User: The binder covers a short helix and neighbouring loops of a DUF4198 domain-containing protein from Caulobacterales, a surface mixing hydrophobic, polar and basic side chains.

Target: MRRFGLSALLLFLALAAPASAHHAFNMFALDKVVTVSGTVKDYQFKMPHVWFYMLIPAAQEGAPAEEWGFECHSPNLVARKGWKISTLKPGDKLSVVMHPMKDGSKAGSVIRVVLPDGRVLWNAESDTRP

Starting 72-residue minibinder: SIEADILDAVFEAGDFSSPDYKENAREPAKRLAGLSDEEIARILEELKGYMPPSEYEIFLREIYKYLREARQ

This is the structural model for those sequences.
């Protein structure tokens, strides 16, 4: 006797479909926090997300510096944290505290930046670990 | 500091240096139209910190154009 026929199995498989959408928003390792330091190359203060790019010294001596990309929230959100069009410029030296990419790509989701003078600028309202 | 809904309207209006800039200022100007002239001037001056100077000149011109229309 088939008490849970193909119809019951299909319903269970449909309920499992949300796992596919899960991958799209978890590209960053939100359980990890790393700090990188380098020199600002570019700063893009525009919708939909603020981005800045840095040259980070390679760990291996003699290897060229590597370009990293850093994602912040939208300009209107980070503006509430004191970010402005002039906050960063090419040549600025920064430390960036971030969530790294799960796949090891040279990018991160910004938690905060530390300026050379010791000031800290936070990315938007923190809804994750401080 | 700028009220959140005004700041949102400015950034959601897009790039004021683009070919569509005439329409881009309409929604921000609507949000400003109910404020005193002193408050509007303060907010517009503060917004200098959020866009390049060439974009700000276009933005300022278009904002005051729409403010005249909205206040009739």
């Amino acid at each position: 006797m088939r008490r849970f026929g193909l119809s019951a199995l299909l319903l269970f498989l449909a309920l499992a479909a949300p796992a596919s959408a899960h991958h799209a928003f978890n590209m960053f390792a939100l359980d990890k926090v790393v700090t990188v330091s380098g020199t600002v190359k570019d700063y893009q203060f525009k919708m939909p997300h603020v981005w800045f790019y840095m040259l980070i010294p390679a760990a291996q001596e003699g290897a060229p510096a590597e370009e990293w990309g850093f994602e912040c929230h939208s300009p209107n959100l980070v503006a509430r944290k004191g970010w402005k069009i002039s906050t960063l410029k090419p040549g600025d030296k920064l430390s960036v505290v971030m969530h790294p990419m799960k796949d090891g790509s040279k990018a991160g989701s910004v938690i905060r930046v530390v300026l050379p003078d010791g000031r800290v600028l936070w990315n938007a309202e923190s809804d994750t670990r401080p | 500091s700028i009220e959140a809904d005004i700041l949102d309207a400015v950034f959601e209006a897009g790039d004021f240096s683009s070919p569509d800039y005439k329409e881009n200022a309409r929604e921000p100007a609507k949000r400003l139209a109910g404020l005193s002239d002193e408050e509007i001037a303060r907010i517009l001056e503060e917004l200098k910190g959020y866009m390049p100077p060439s974009e700000y000149e276009i933005f300022l011109r278009e904002i005051y154009k729409y403010l005249r229309e909205a206040r009739q």

Expert: Every structure and binding outcome here is predicted, not measured. Each variant is built on and compared with the incumbent, the best design so far.

User: In binder helix 1, Phe11 rests against target Phe45, Met47, Pro75 and Asn76. What does F11I do to affinity?

Expert: It reduces predicted affinity, and no reliable pose emerges. In this setting, the smaller isoleucine may cover the patch less well.

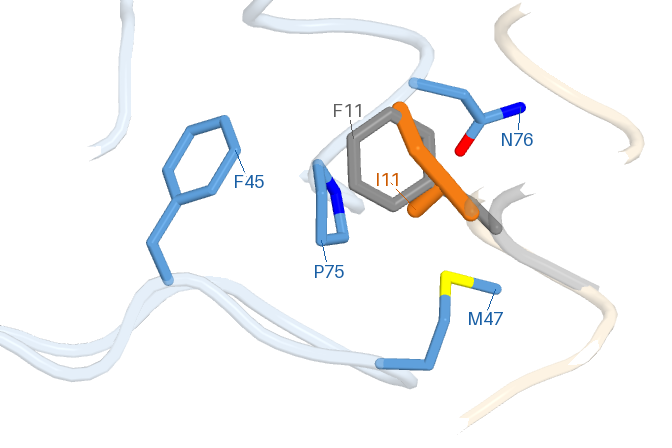
F11I overlaid on the earlier pose by target Phe45, Met47, Pro75 and Asn76, with the old side chain gray, the new orange and target residues blue. In every panel, a dashed line is a polar contact in that particular model; the text goes by what most predictions agree on, which may be fewer bonds.

User: Binder Asp8 hydrogen-bonds to target Asn76 and forms a salt bridge with Arg80. Can D8S out-bind the incumbent?

Expert: No, it is predicted to fall short. Its placement is uncertain, plausibly because short, neutral serine cannot replace both interactions.

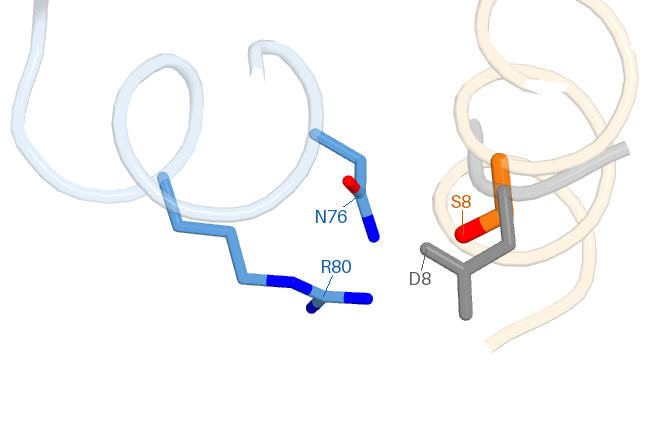
D8S beside target Asn76 and Arg80.

User: Imagine A4I+F11Y+F16L+G49D. Besides Phe11's packing, binder Ala4 grazes target Arg80, loop residue Phe16 has no stable contact, and Gly49 in helix 3 shares a backbone hydrogen bond with target Ile85. How would affinity compare?

Expert: Predicted affinity is much higher, making this the incumbent. Ile4 packs against target Ala79 and Arg80, Tyr11 keeps its partners except Phe45, and Leu16 stays unengaged. Asp49 retains the backbone bond and adds packing and a salt bridge with target Lys84, while binder Asp5 pairs with Arg80. Charge matching and packing probably help, though no replacement is isolated.

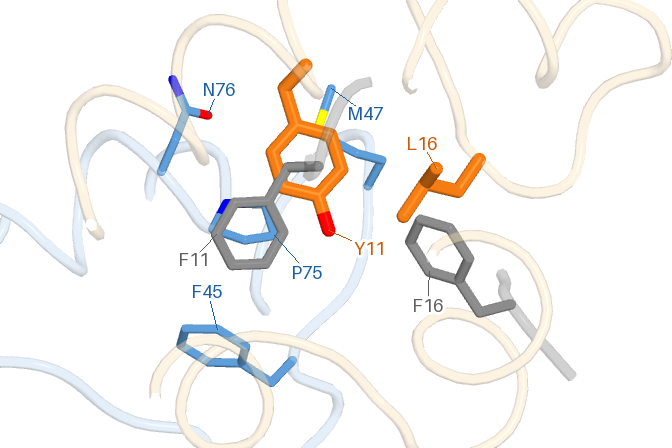
F11Y and F16L, with target Phe45, Met47, Pro75 and Asn76.

User: Consider D5N+Y11W, where Asp5 pairs with target Arg80 and Tyr11 contacts target Met47, Pro75 and Asn76. Does it raise, lower or preserve binding?

Expert: It lowers predicted binding sharply. Trp11 adds target Phe45, but Asn5 disengages and binder Leu7 leaves Asn76. Lost charge or added bulk could be responsible.

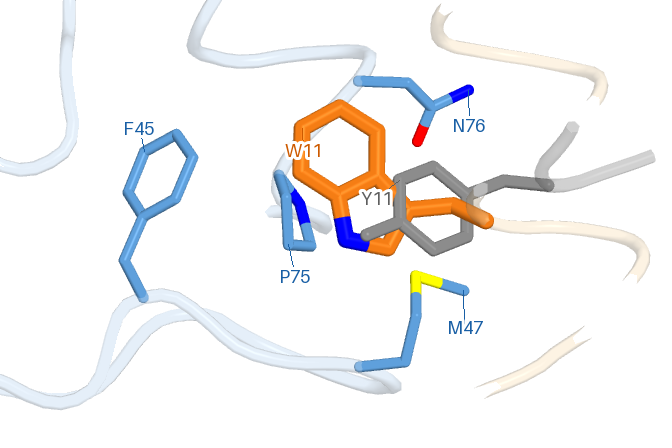
Y11W beside target Phe45, Met47, Pro75 and Asn76.

User: Binder Ile2, in helix 1, and Tyr66, in helix 4, make no lasting target contact. Would I2D+Y66H tighten or loosen the grip?

Expert: It tightens the modelled grip, and both replacements carry forward. Neither new residue engages the target, so contacts don't explain the gain.

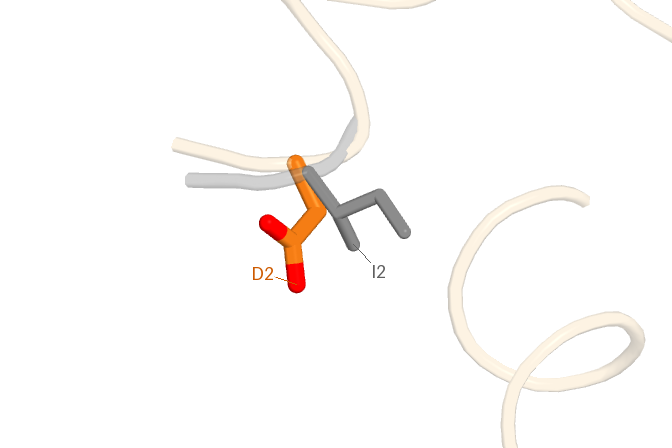
I2D, with no target residue near enough to draw.

User: I4Y+Y11V+D49W+Y50M changes the binder's contacts with target Arg80, Pro75 and Lys84, including Tyr50, which lies against target Phe45, Ala79 and Lys84. Keep it or drop it?

Expert: Drop it; predicted binding suffers badly, with no dependable pose. Reshaping both contact helices probably spoils their fit.

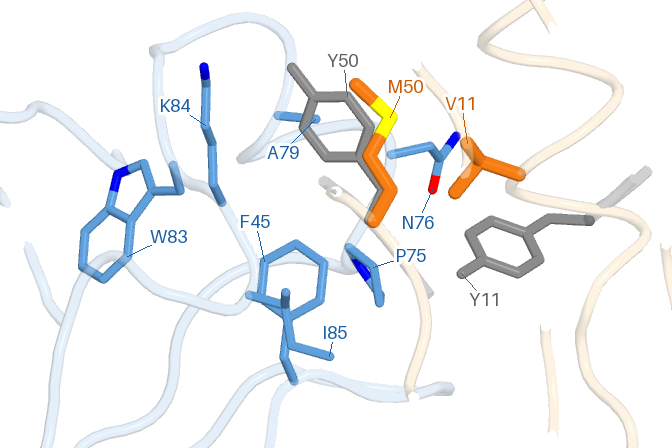
Y50M and Y11V overlaid on the earlier pose by target Phe45, Pro75, Asn76, Ala79, Trp83, Lys84 and Ile85.

User: Pro52, in a binder loop, leans on target Ile85. What does P52D do to affinity?

Expert: It greatly reduces computed affinity and leaves the pose unresolved. Aspartate likely suits that hydrophobic neighbour poorly, and it lacks proline's rigidity.

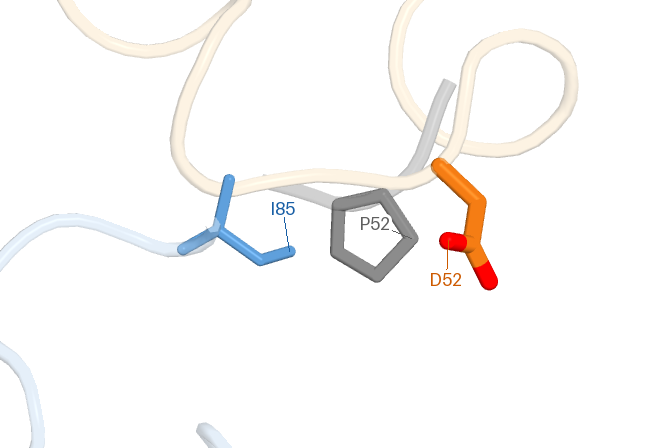
P52D overlaid on the earlier pose by target Ile85.

User: Binder Ser1 brushes target Arg80, which also pairs with binder Asp5. Can S1E+D5H out-bind the incumbent?

Expert: No, it falls far short in the prediction. Neither new residue holds a contact. Disturbance around Arg80 may matter, but the two effects can't be separated.

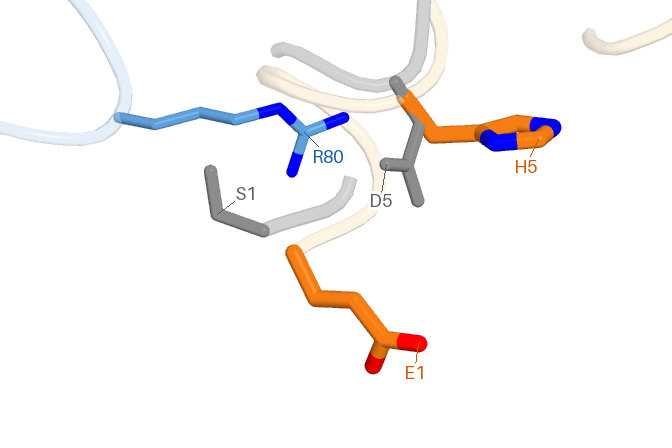
D5H and S1E with target Arg80.

User: Imagine D8S+K48H+D49N+P52L. Asp8 and Asp49 pair with target Arg80 and Lys84; Lys48 skims target Ile85, where Pro52 rests. How would affinity compare?

Expert: Expected affinity is far lower, without a trustworthy pose. Removing both acids is a plausible cause, and D8S already hurts the starting design by itself.

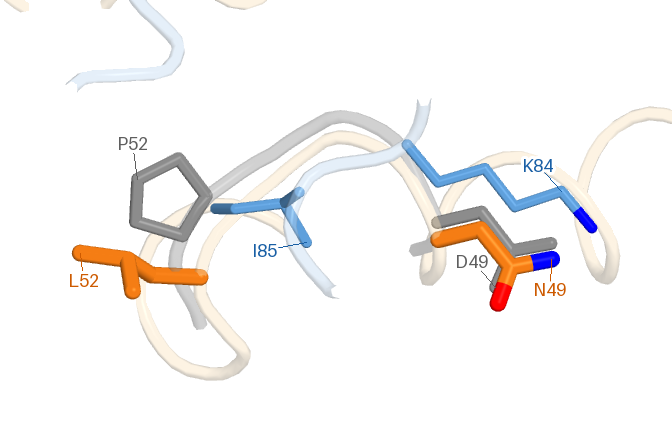
D49N and P52L beside target Lys84 and Ile85.

User: Consider S1F+Y11R+D49F+Y50R, at binder positions neighbouring target Arg80, Pro75, Lys84 and Phe45, respectively. Does binding rise, fall or hold?

Expert: Predicted binding falls steeply, and no clear pose forms. Adding arginines while removing an acid probably suits this basic surface poorly.

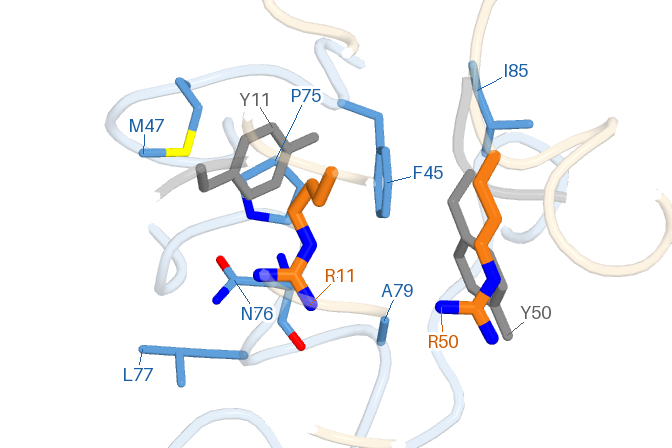
Y50R and Y11R overlaid on the earlier pose by target Phe45, Met47, Pro75, Asn76, Leu77, Ala79 and Ile85.

User: Binder Lys48 only just reaches target Ile85. Would K48M tighten or loosen the grip?

Expert: It loosens the predicted grip considerably. The binder sits differently, with Met48 unengaged. So faint an original contact doesn't explain so large a loss.

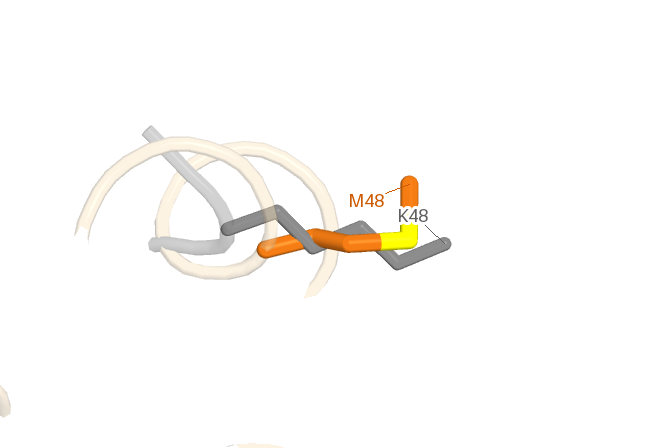
K48M, with the old binder overlaid on the new pose and no target residue near enough to draw.

User: D5E lengthens the binder acid paired with target Arg80. Keep it or drop it?

Expert: Drop it; modelled binding suffers. Glu5 merely grazes Arg80, suggesting the longer side chain fits less well despite its charge.

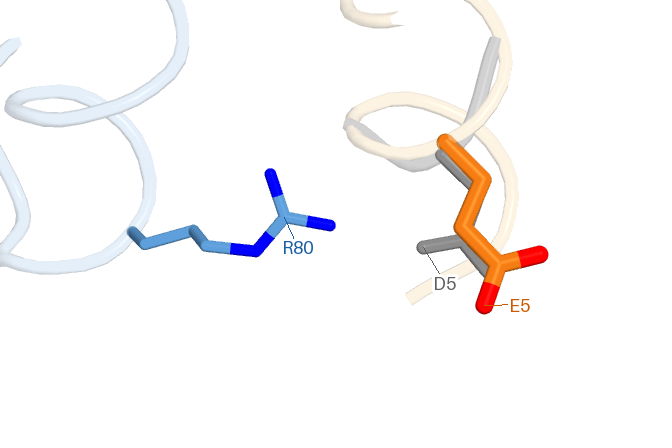
D5E beside target Arg80.

User: Binder Tyr11 contacts target Met47, Pro75 and Asn76. What does Y11F do to affinity?

Expert: It reduces predicted affinity greatly. The pose shifts and Phe11 trades Met47 for target Phe45. Binder Ile4 loses target Ala79, Leu7 loses Asn76, and Asp5 loses its salt bridge. With a ring here, the hydroxyl may influence how helix 1 sits.

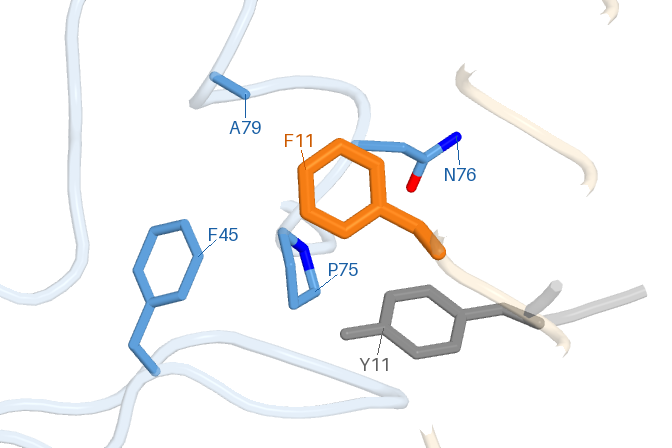
Y11F, with the old binder overlaid on the new pose by target Phe45, Pro75, Asn76 and Ala79.

User: Imagine only D5S, removing the charge that pairs with target Arg80. How would affinity compare?

Expert: Predicted affinity is roughly unchanged, so the incumbent stays. Ser5 hardly reaches Arg80, so this salt bridge appears dispensable when a small polar residue takes its place.

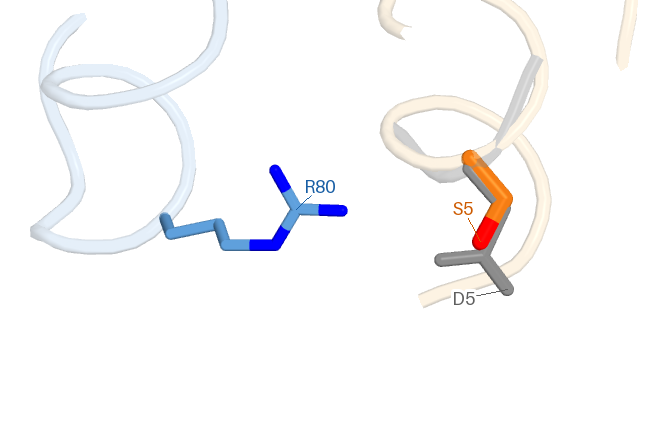
D5S beside target Arg80.

User: Consider Y11E+D49N, where Tyr11 covers the patch around target Pro75 and Asp49 pairs with target Lys84. Is binding raised, lowered or preserved?

Expert: It is heavily lowered in the prediction, with no settled pose. Charge on a largely nonpolar patch and a lost salt bridge could both contribute.

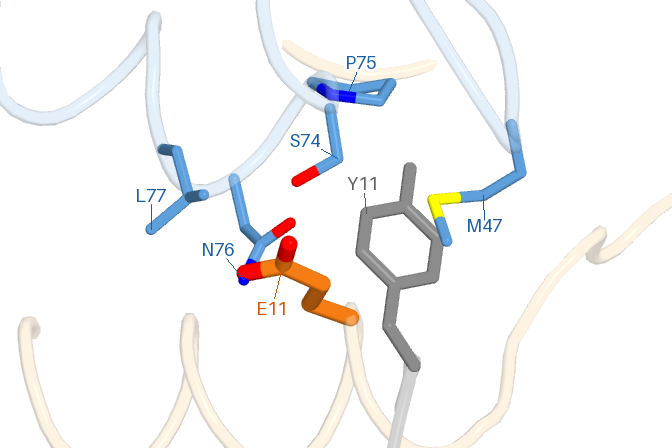
Y11E overlaid on the earlier pose by target Met47, Ser74, Pro75, Asn76 and Leu77.

User: Would D5W, replacing that partner of target Arg80 with tryptophan, tighten or loosen the grip?

Expert: It loosens the computed grip severely. Trp5 finds no stable contact, the pose shifts, and binder Tyr50 leaves target Phe45. Since serine is tolerated, bulk is a likelier cause than lost charge.

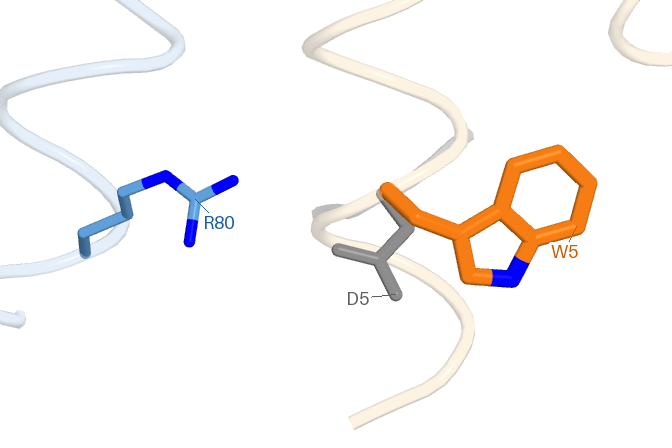
D5W with target Arg80.

User: Binder Asp49 pairs with target Lys84, and Tyr50 contacts target Phe45, Ala79 and Lys84. Would you keep or drop D49V+Y50F?

Expert: Drop it; predicted binding is much weaker and the placement unreliable. The missing acid, the missing hydroxyl or valine's branching may matter.

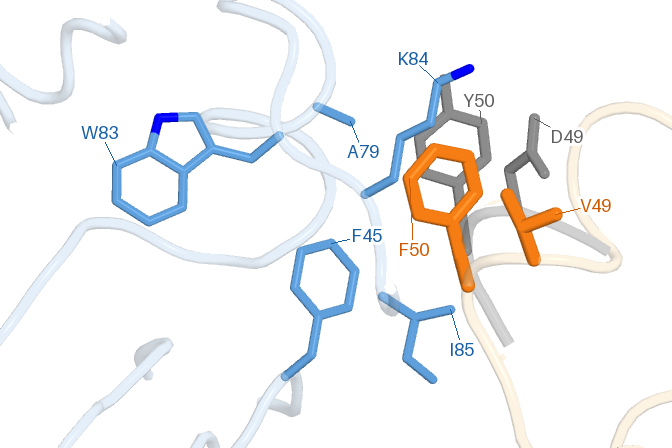
D49V+Y50F overlaid on the earlier pose by target Phe45, Ala79, Trp83, Lys84 and Ile85.

User: At those same contacts, can D49N+Y50F out-bind the incumbent?

Expert: No, it is predicted to fall far short, again without a credible pose. Both shapes are nearly preserved, which points to the charge, the hydroxyl or both.

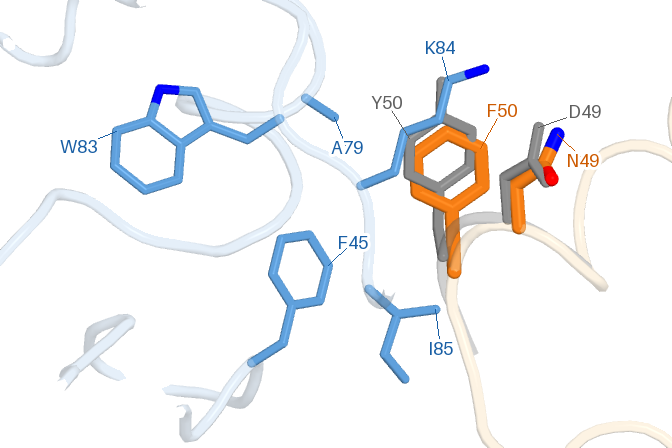
D49N+Y50F overlaid on the earlier pose by target Phe45, Ala79, Trp83, Lys84 and Ile85.

User: Imagine only Y11I, replacing the ring against target Met47, Pro75 and Asn76. How would affinity compare?

Expert: Predicted affinity is much higher, and this becomes the incumbent. In a shifted pose, Ile11 keeps Pro75 and Asn76. Binder Asp8 gains packing against target Asn76 and Arg80, and binder Glu12 against Asn76, while binder Ile4 and Leu7 lose theirs. The compact side chain may let helix 1 reseat. Isoleucine here hurts the starting design, so its benefit apparently depends on the replacements retained since.

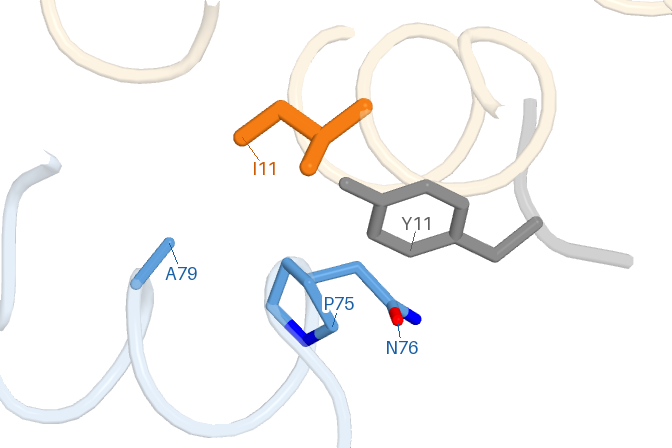
Y11I, with the old binder overlaid on the new pose by target Pro75, Asn76 and Ala79.

User: Which design is best overall?

Expert: The one carrying I2D+A4I+F11I+F16L+G49D+Y66H, predicted to bind far better than the start, with a confidently modelled interface.

Its sequence: SDEIDILDAVIEAGDLSSPDYKENAREPAKRLAGLSDEEIARILEELKDYMPPSEYEIFLREIYKHLREARQ

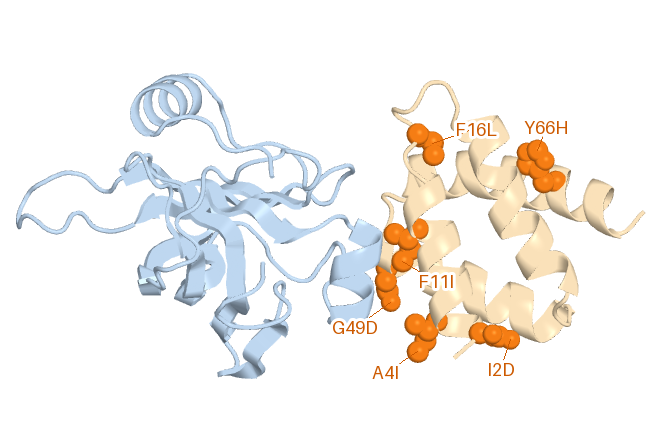
The final complex, with the target pale blue, the binder pale orange and side chains differing from the start as orange spheres.

User: What does this target want from a binder?

Expert: The predictions favor acids facing its basic residues: binder Asp8 at target Arg80 and Asn76, and binder Asp49 at target Lys84, with a backbone bond to Ile85. For packing, they favor binder Tyr50 against target Phe45, Ala79 and Lys84, and binder Pro52 against Ile85, though Asp49 and Tyr50 are never changed alone. Binder position 11 needs to fit target Pro75 and Asn76. In the improved background, isoleucine does best there, and tyrosine beats phenylalanine.

Binder position 5 is best kept small, as aspartate or serine. The predictions disfavor bulk there, aspartate at 52, methionine in place of Lys48, and combinations that put charge at 11 or remove the acid at 49.